The target is the bacterial E2/UBC family protein E.

Target sequence: MLSQVTQRQFERLRERYPSASLQSLPSGAGLLSIPEVPLPAGWSAARTAIHFLVPIGYPGPTPDCFWADQGLLLSSGVPPQASNVTNIPETSIVGRWFSWHVVDAHNNWNPNRDDLMTFVKIVLDRFRQPQ

Starting binder, a nanobody numbered sequentially along its chain: EVQLVESGGGVVQPGGSLRLSCAASGFIISESESYWYRQAAGIERELIASIGRSGRTYYVDSVKGRFTISRDNSENTMYLQMNSLRAEDTGLYYCTALGFAISGGELTDYSFYWGQGTLVTVSS

All structures here, and every gain or loss described, are computed rather than measured.

## Round 1: Positions 56 and 112

The starting binder receives R56->I in CDR2 and F112->N in CDR3, and the variant ranks far worse. Originally, binder R56 rests against target W109, while F112 covers target S27, P89 and E90. The variant has no reliable predicted placement, so its new contacts cannot be read. Shortening two interface side chains may remove too much packing. The starting design remains the running best.

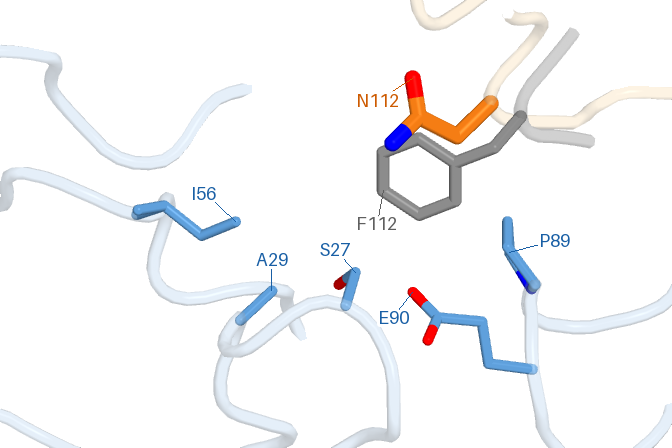
Binder F112->N near target S27, P89 and E90, with the old side chain gray, the new one orange and target residues blue. Each close-up shows one of several predicted models, with close polar atoms joined by dashes; the text follows the consensus of the predictions, so the two can differ.

## Round 2: Positions 102 and 110

With I102->S and Y110->L, both in CDR3, the design ranks worse than the running best. Binder position 102 makes no consistent contact in either form. Y110 spans target W67, T86, P89 and W97, whereas the smaller leucine reaches only W67 and P89. The reduced coverage is a plausible cost, although an indirect effect from position 102 cannot be excluded.

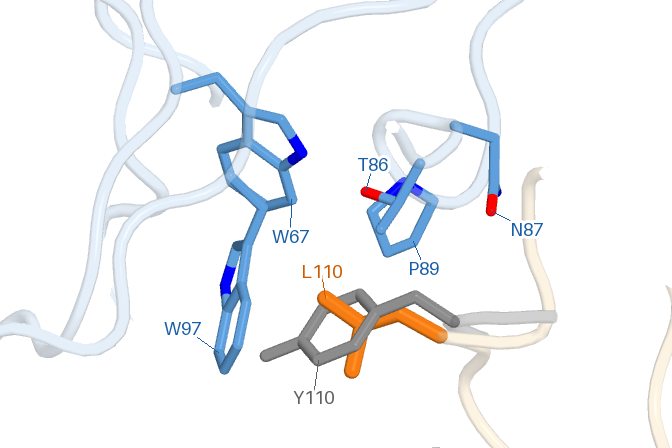
Binder Y110->L beside target W67, T86, P89 and W97.

## Round 3: Positions 31 and 110

Pairing E31->L in CDR1 with Y110->F makes binding less likely, by the model. Neither residue at binder position 31 engages the target steadily. Phenylalanine at 110 keeps the aromatic ring against target W67, P89 and W97, but lacks the hydroxyl and loses T86. That small loss may contribute, and neither substitution is kept.

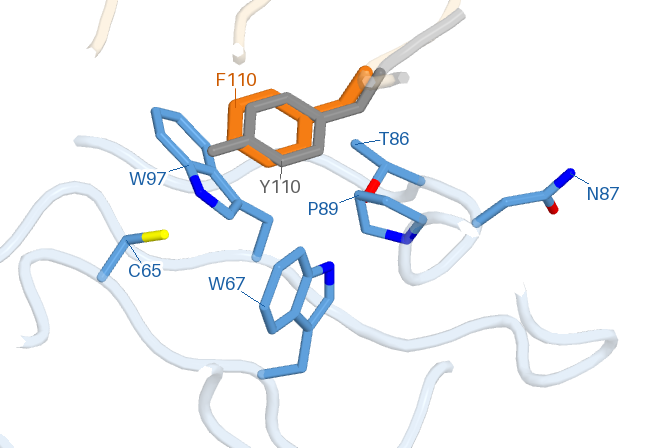
Binder Y110->F among target W67, T86, P89 and W97.

## Round 4: Positions 109 and 110

The CDR3 substitutions D109->R and Y110->L give a design that ranks better. Binder D109 has no steady partner, but the longer arginine lies against target N87. Leucine again keeps target W67 and P89 while giving up T86 and W97, and now it also forms a backbone hydrogen bond to N87.

The same leucine appears in round 2 without this bond, which suggests that its value depends on its neighbor. Both substitutions enter the running best.

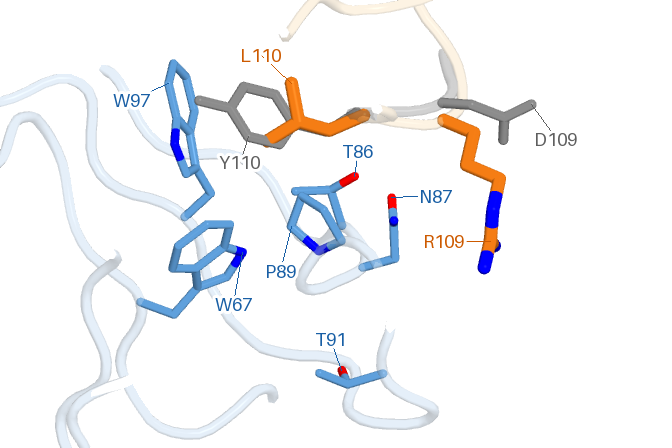
Binder D109->R and Y110->L with target W67, T86, N87, P89 and W97.

## Round 5: Positions 110 and 112

Introducing L110->P and F112->Y leaves the design far less likely to bind, by the model. In the running best, binder L110 contacts target W67, N87 and P89, and F112 contacts target S27, I56, P89 and E90. The variant cannot be positioned with confidence. Proline restricts the backbone and lacks an amide hydrogen, so it may disrupt the bond to target N87. The pair is discarded.

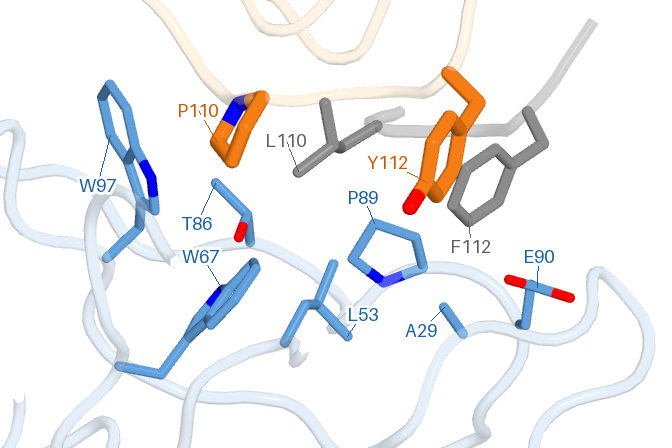
Binder L110->P and F112->Y near target L53, W67, P89 and E90.

## Round 6: Positions 109 and 110

The reversion R109->D, combined with L110->F, ranks worse than the running best. Phenylalanine adds target T86 and W97 to the surface that leucine covers. However, both binder positions lose their contacts with target N87, and binder F112 loses target I56. Broader aromatic packing apparently does not make up for these losses.

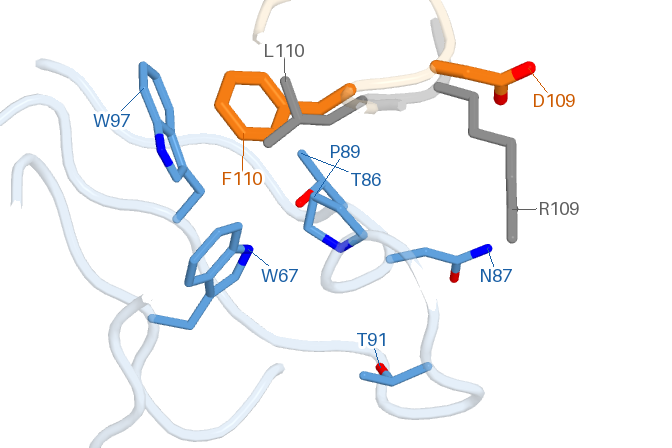
Binder R109->D and L110->F beside target W67, T86, N87 and W97.

## Round 7: Positions 28 and 109

When I28->T in CDR1 accompanies R109->D, the design ranks worse and is set aside. Binder position 28 has no stable contact before or after, while aspartate at 109 only grazes target N87. Binder E33, L47 and L110 gain packing against target D64, P61 and W97, respectively, and F112 loses target I56. Since leucine stays at 110, the result points toward a contribution from arginine at 109, without fully isolating it.

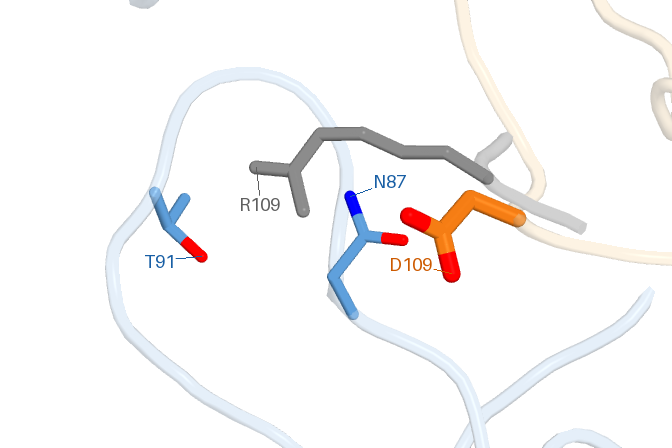
Binder R109->D next to target N87 and T91.

## Round 8: Positions 109 and 110

By the model, R109->N with L110->M is less likely to bind than the running best. The flexible methionine preserves leucine's contacts, including the backbone bond to target N87, and adds target W97. Asparagine at binder position 109 hardly reaches N87. The visible loss is again arginine's packing, suggesting that a shorter side chain is a poor replacement.

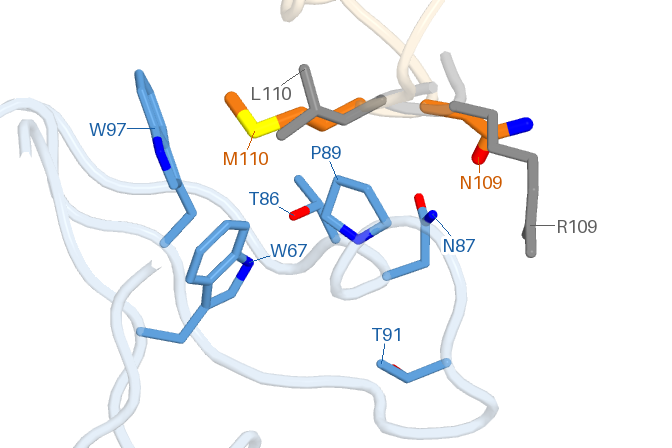
Binder R109->N and L110->M with target W67, N87, P89 and W97.

## Round 9: Positions 111 and 112

Further along CDR3, S111->D and F112->Y together rank better. Binder S111 makes no steady contact, and aspartate only brushes target P89 and E90. Tyrosine retains phenylalanine's packing against target S27, I56, P89 and E90 and extends it to L53. A slightly longer aromatic side chain may fill this patch more completely, although the aspartate could also matter. Both are carried forward in the running best.

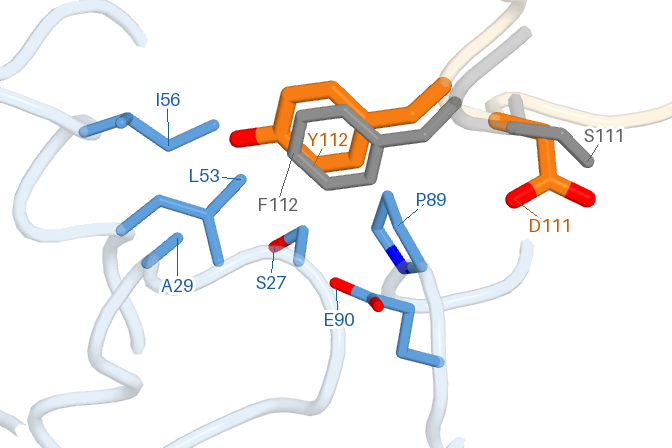
Binder S111->D and F112->Y among target S27, L53, I56, P89 and E90.

## Round 10: Positions 50 and 53

In CDR2, S50->D and R53->Q produce a design that ranks far worse. Binder position 50 moves from a glancing contact to packing against target P61. Glutamine at 53 keeps arginine's contact with target H101 and adds a hydrogen bond to it. These contacts do not explain the decline. One possibility is that adding a negative charge and removing a positive one is unfavorable near target D64. The running best stands.

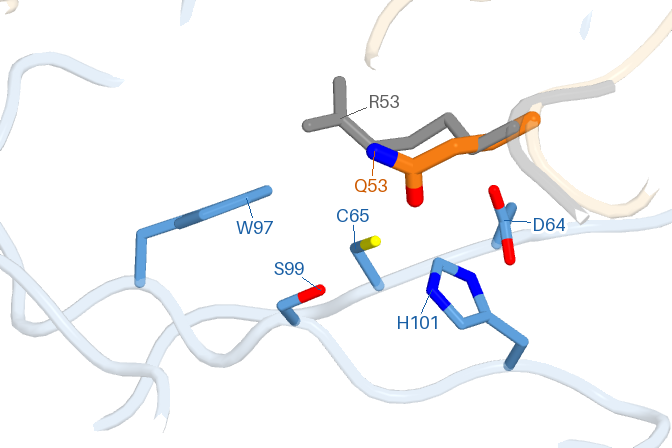
Binder R53->Q near target D64, W97, S99 and H101.

## Round 11: Positions 110 and 111

Combining L110->F with the reversion D111->S makes binding far less likely, by the model. Phenylalanine adds target T86 and W97 and keeps the backbone bond to N87, while serine loses the faint contact with target E90. Elsewhere, binder L98 loses target P89, and binder E33 presses against the similarly charged target D64. These secondary changes may outweigh the extra packing, and the variant is dropped.

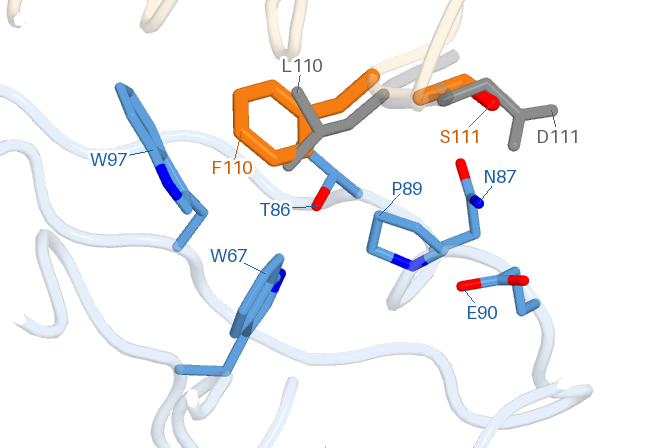
Binder L110->F and D111->S beside target T86, N87, P89, E90 and W97.

## Round 12: Positions 50 and 108

A variant carrying S50->R and, in CDR3, T108->S ranks far worse than the running best. Binder position 50 trades a marginal contact with target P61 for equally marginal ones with T62 and D64. Position 108, previously skimming target T86 and N87, gains a backbone hydrogen bond to T86. The binder also shifts on the target, perhaps because the bulky arginine does not fit where serine does.

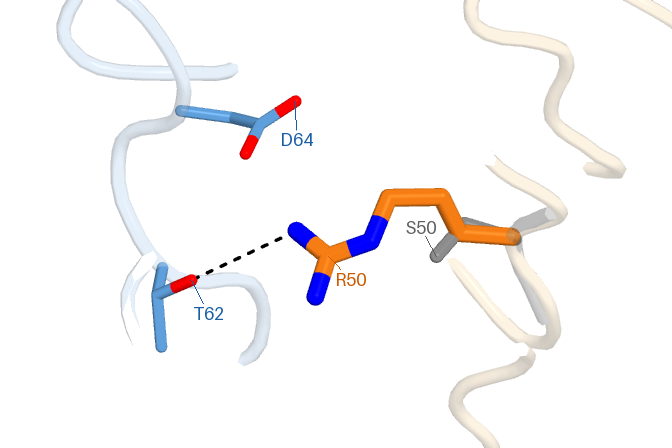
Binder S50->R near target T62 and D64, with the old binder superimposed on the new pose.

## Round 13: Positions 58 and 112

After Y58->T in CDR2 and Y112->P, the design is far less likely to bind, by the model. Binder Y58 normally lies over target G60 and P61, and Y112 covers the patch around target I56 and P89. No dependable pose emerges for the variant. Removing two broad aromatic surfaces is a likely cause, and proline may also distort CDR3. Both tyrosines stay.

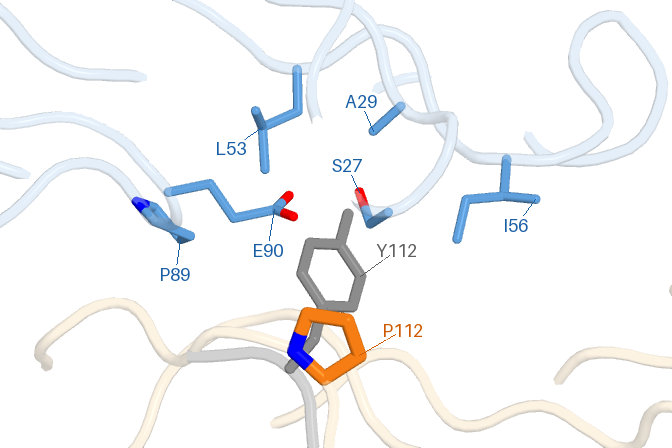
Binder Y112->P near target S27, I56, P89 and E90, with the variant superimposed on the earlier pose.

## Round 14: Positions 53 and 100

The substitutions R53->K and F100->N rank worse and are not retained. Binder position 53 exchanges packing against target H101 for a salt bridge with D64. In CDR3, position 100 leaves target T86 and W97 and hydrogen bonds to D64 instead.

The binder settles differently, gaining contacts with target I56, P61 and N84, while its Y58 loses target P61 and its L98 loses target P89. The new polar interactions seem insufficient to replace the original packing.

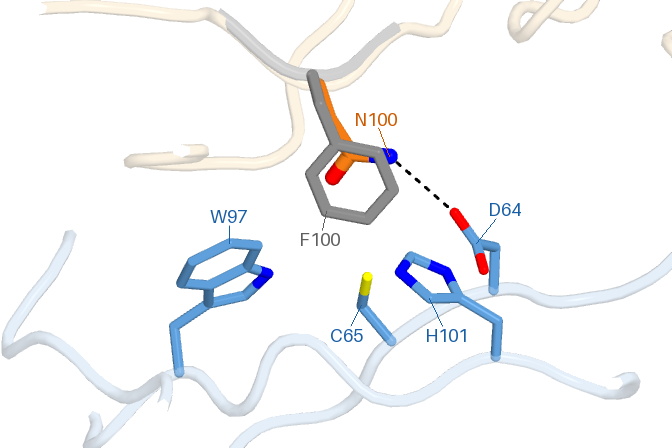
Binder F100->N near target D64, W97 and H101, with the old binder superimposed on the new pose.

## Round 15: Positions 33 and 108

With E33->W in CDR1 and T108->P in CDR3, the design is more likely to bind, by the model. Binder E33 places a negative charge close to target D64. Tryptophan removes that repulsion, hydrogen bonds to D64, and packs against target D64, C65 and W97. At binder position 108, light contact with target T86 and N87 gives way to a backbone hydrogen bond to T86, and proline may also steady the loop. Either change could help, and both join the running best.

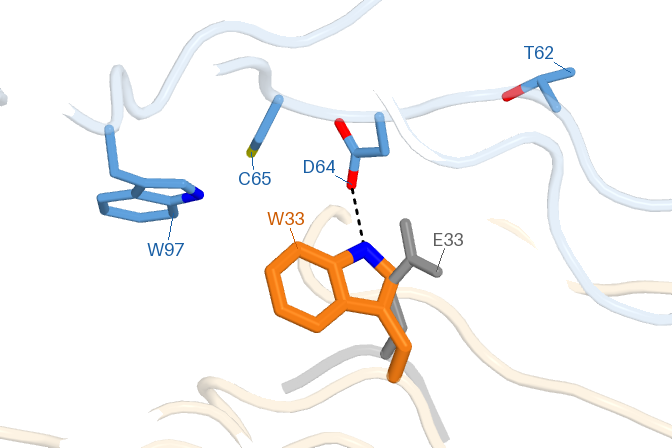
Binder E33->W among target T62, D64, C65 and W97.

## Round 16: Positions 56 and 58

The CDR2 pair R56->T and Y58->W ranks far worse than the running best. Binder R56 lies along target T62 and hydrogen bonds to the backbone of target W109, and the short threonine does neither. Tryptophan at 58 covers target G60 and P61 just as tyrosine does, while binder S54 loses target H101. The missing arginine contacts offer the clearest explanation, though the larger ring may carry its own cost.

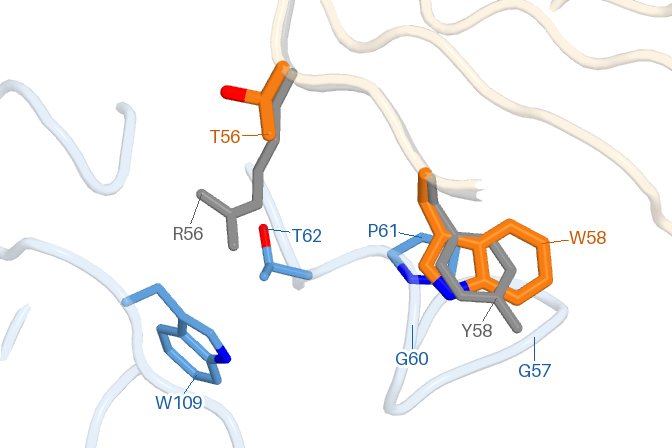
Binder R56->T and Y58->W with target G60, P61, T62 and W109.

## Round 17: Positions 53 and 56

Replacing two arginines through R53->E and R56->F makes binding far less likely, by the model. Glutamate keeps packing against target H101 and hydrogen bonds to S99 and H101, but loses W97. Phenylalanine retains target T62, yet its ring cannot form the bond to target W109. CDR3 gains contacts with target N84 and T86, while binder W33 loses target C65 and Y112 loses target S27 and I56. A negative charge near target D64 may add to the penalty. Both arginines remain.

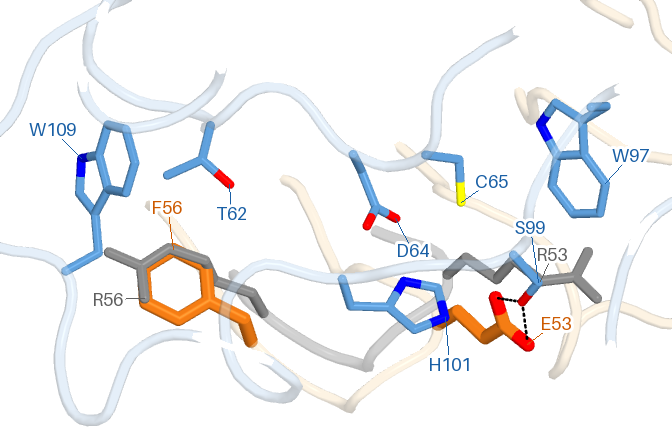
Binder R53->E and R56->F near target T62, D64, S99, H101 and W109.

## Round 18: Positions 56 and 108

The design with R56->Q and P108->A ranks far worse, leaving the running best unchanged. Glutamine packs against and hydrogen bonds to target T62 but loses the bond to target W109. Alanine gives up the backbone bond to target T86 and only skims V85, T86 and N87. Binder S54 again loses target H101. Both loops lose a hydrogen bond, so either substitution could be responsible.

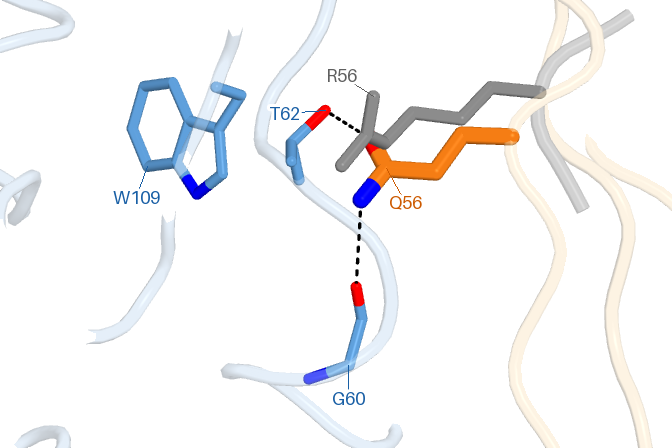
Binder R56->Q beside target G60, T62 and W109.

## What the predictions favor

The overall best is the design from round 15, which ranks far better than the start. It carries E33->W, T108->P, D109->R, Y110->L, S111->D and F112->Y, and its interface is predicted with confidence.

Final sequence: EVQLVESGGGVVQPGGSLRLSCAASGFIISESWSYWYRQAAGIERELIASIGRSGRTYYVDSVKGRFTISRDNSENTMYLQMNSLRAEDTGLYYCTALGFAISGGELPRLDYYWGQGTLVTVSS

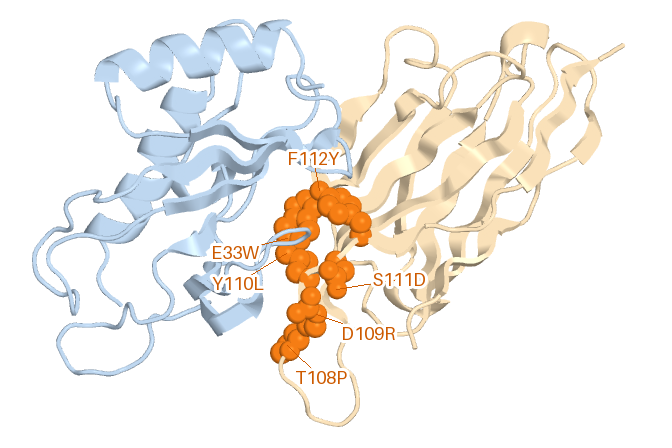
The final complex, with the target pale blue, the binder pale orange and side chains that differ from the start shown as orange spheres.

Because substitutions come in pairs, preferences at single positions remain inferences. The predictions favor a CDR3 that follows target T86 and N87, with backbone hydrogen bonds from binder P108 and L110 and a long arginine at 109. In that setting, leucine is enough to cover target W67 and P89. Hydrophobic packing surrounds this segment: binder L98 meets target P89, F100 meets target T86 and W97, and an aromatic residue at 112 joins framework L47 against target I56.

In the other loops, the predictions favor a large, neutral hydrogen bond donor at binder position 33, facing target D64. They also favor a small residue at 50, arginine at 53 against target W97 and H101, arginine at 56 reaching target T62 and the W109 backbone, and tyrosine at 58 over target G60 and P61.

The changes to avoid are acidic residues near target D64, replacement of the binder's arginines at 53, 56 and 109, proline at 110 or 112, and loss of the rings at 58, 100 and 112. Extra local contacts are a poor guide by themselves, since several variants that gain them still rank worse.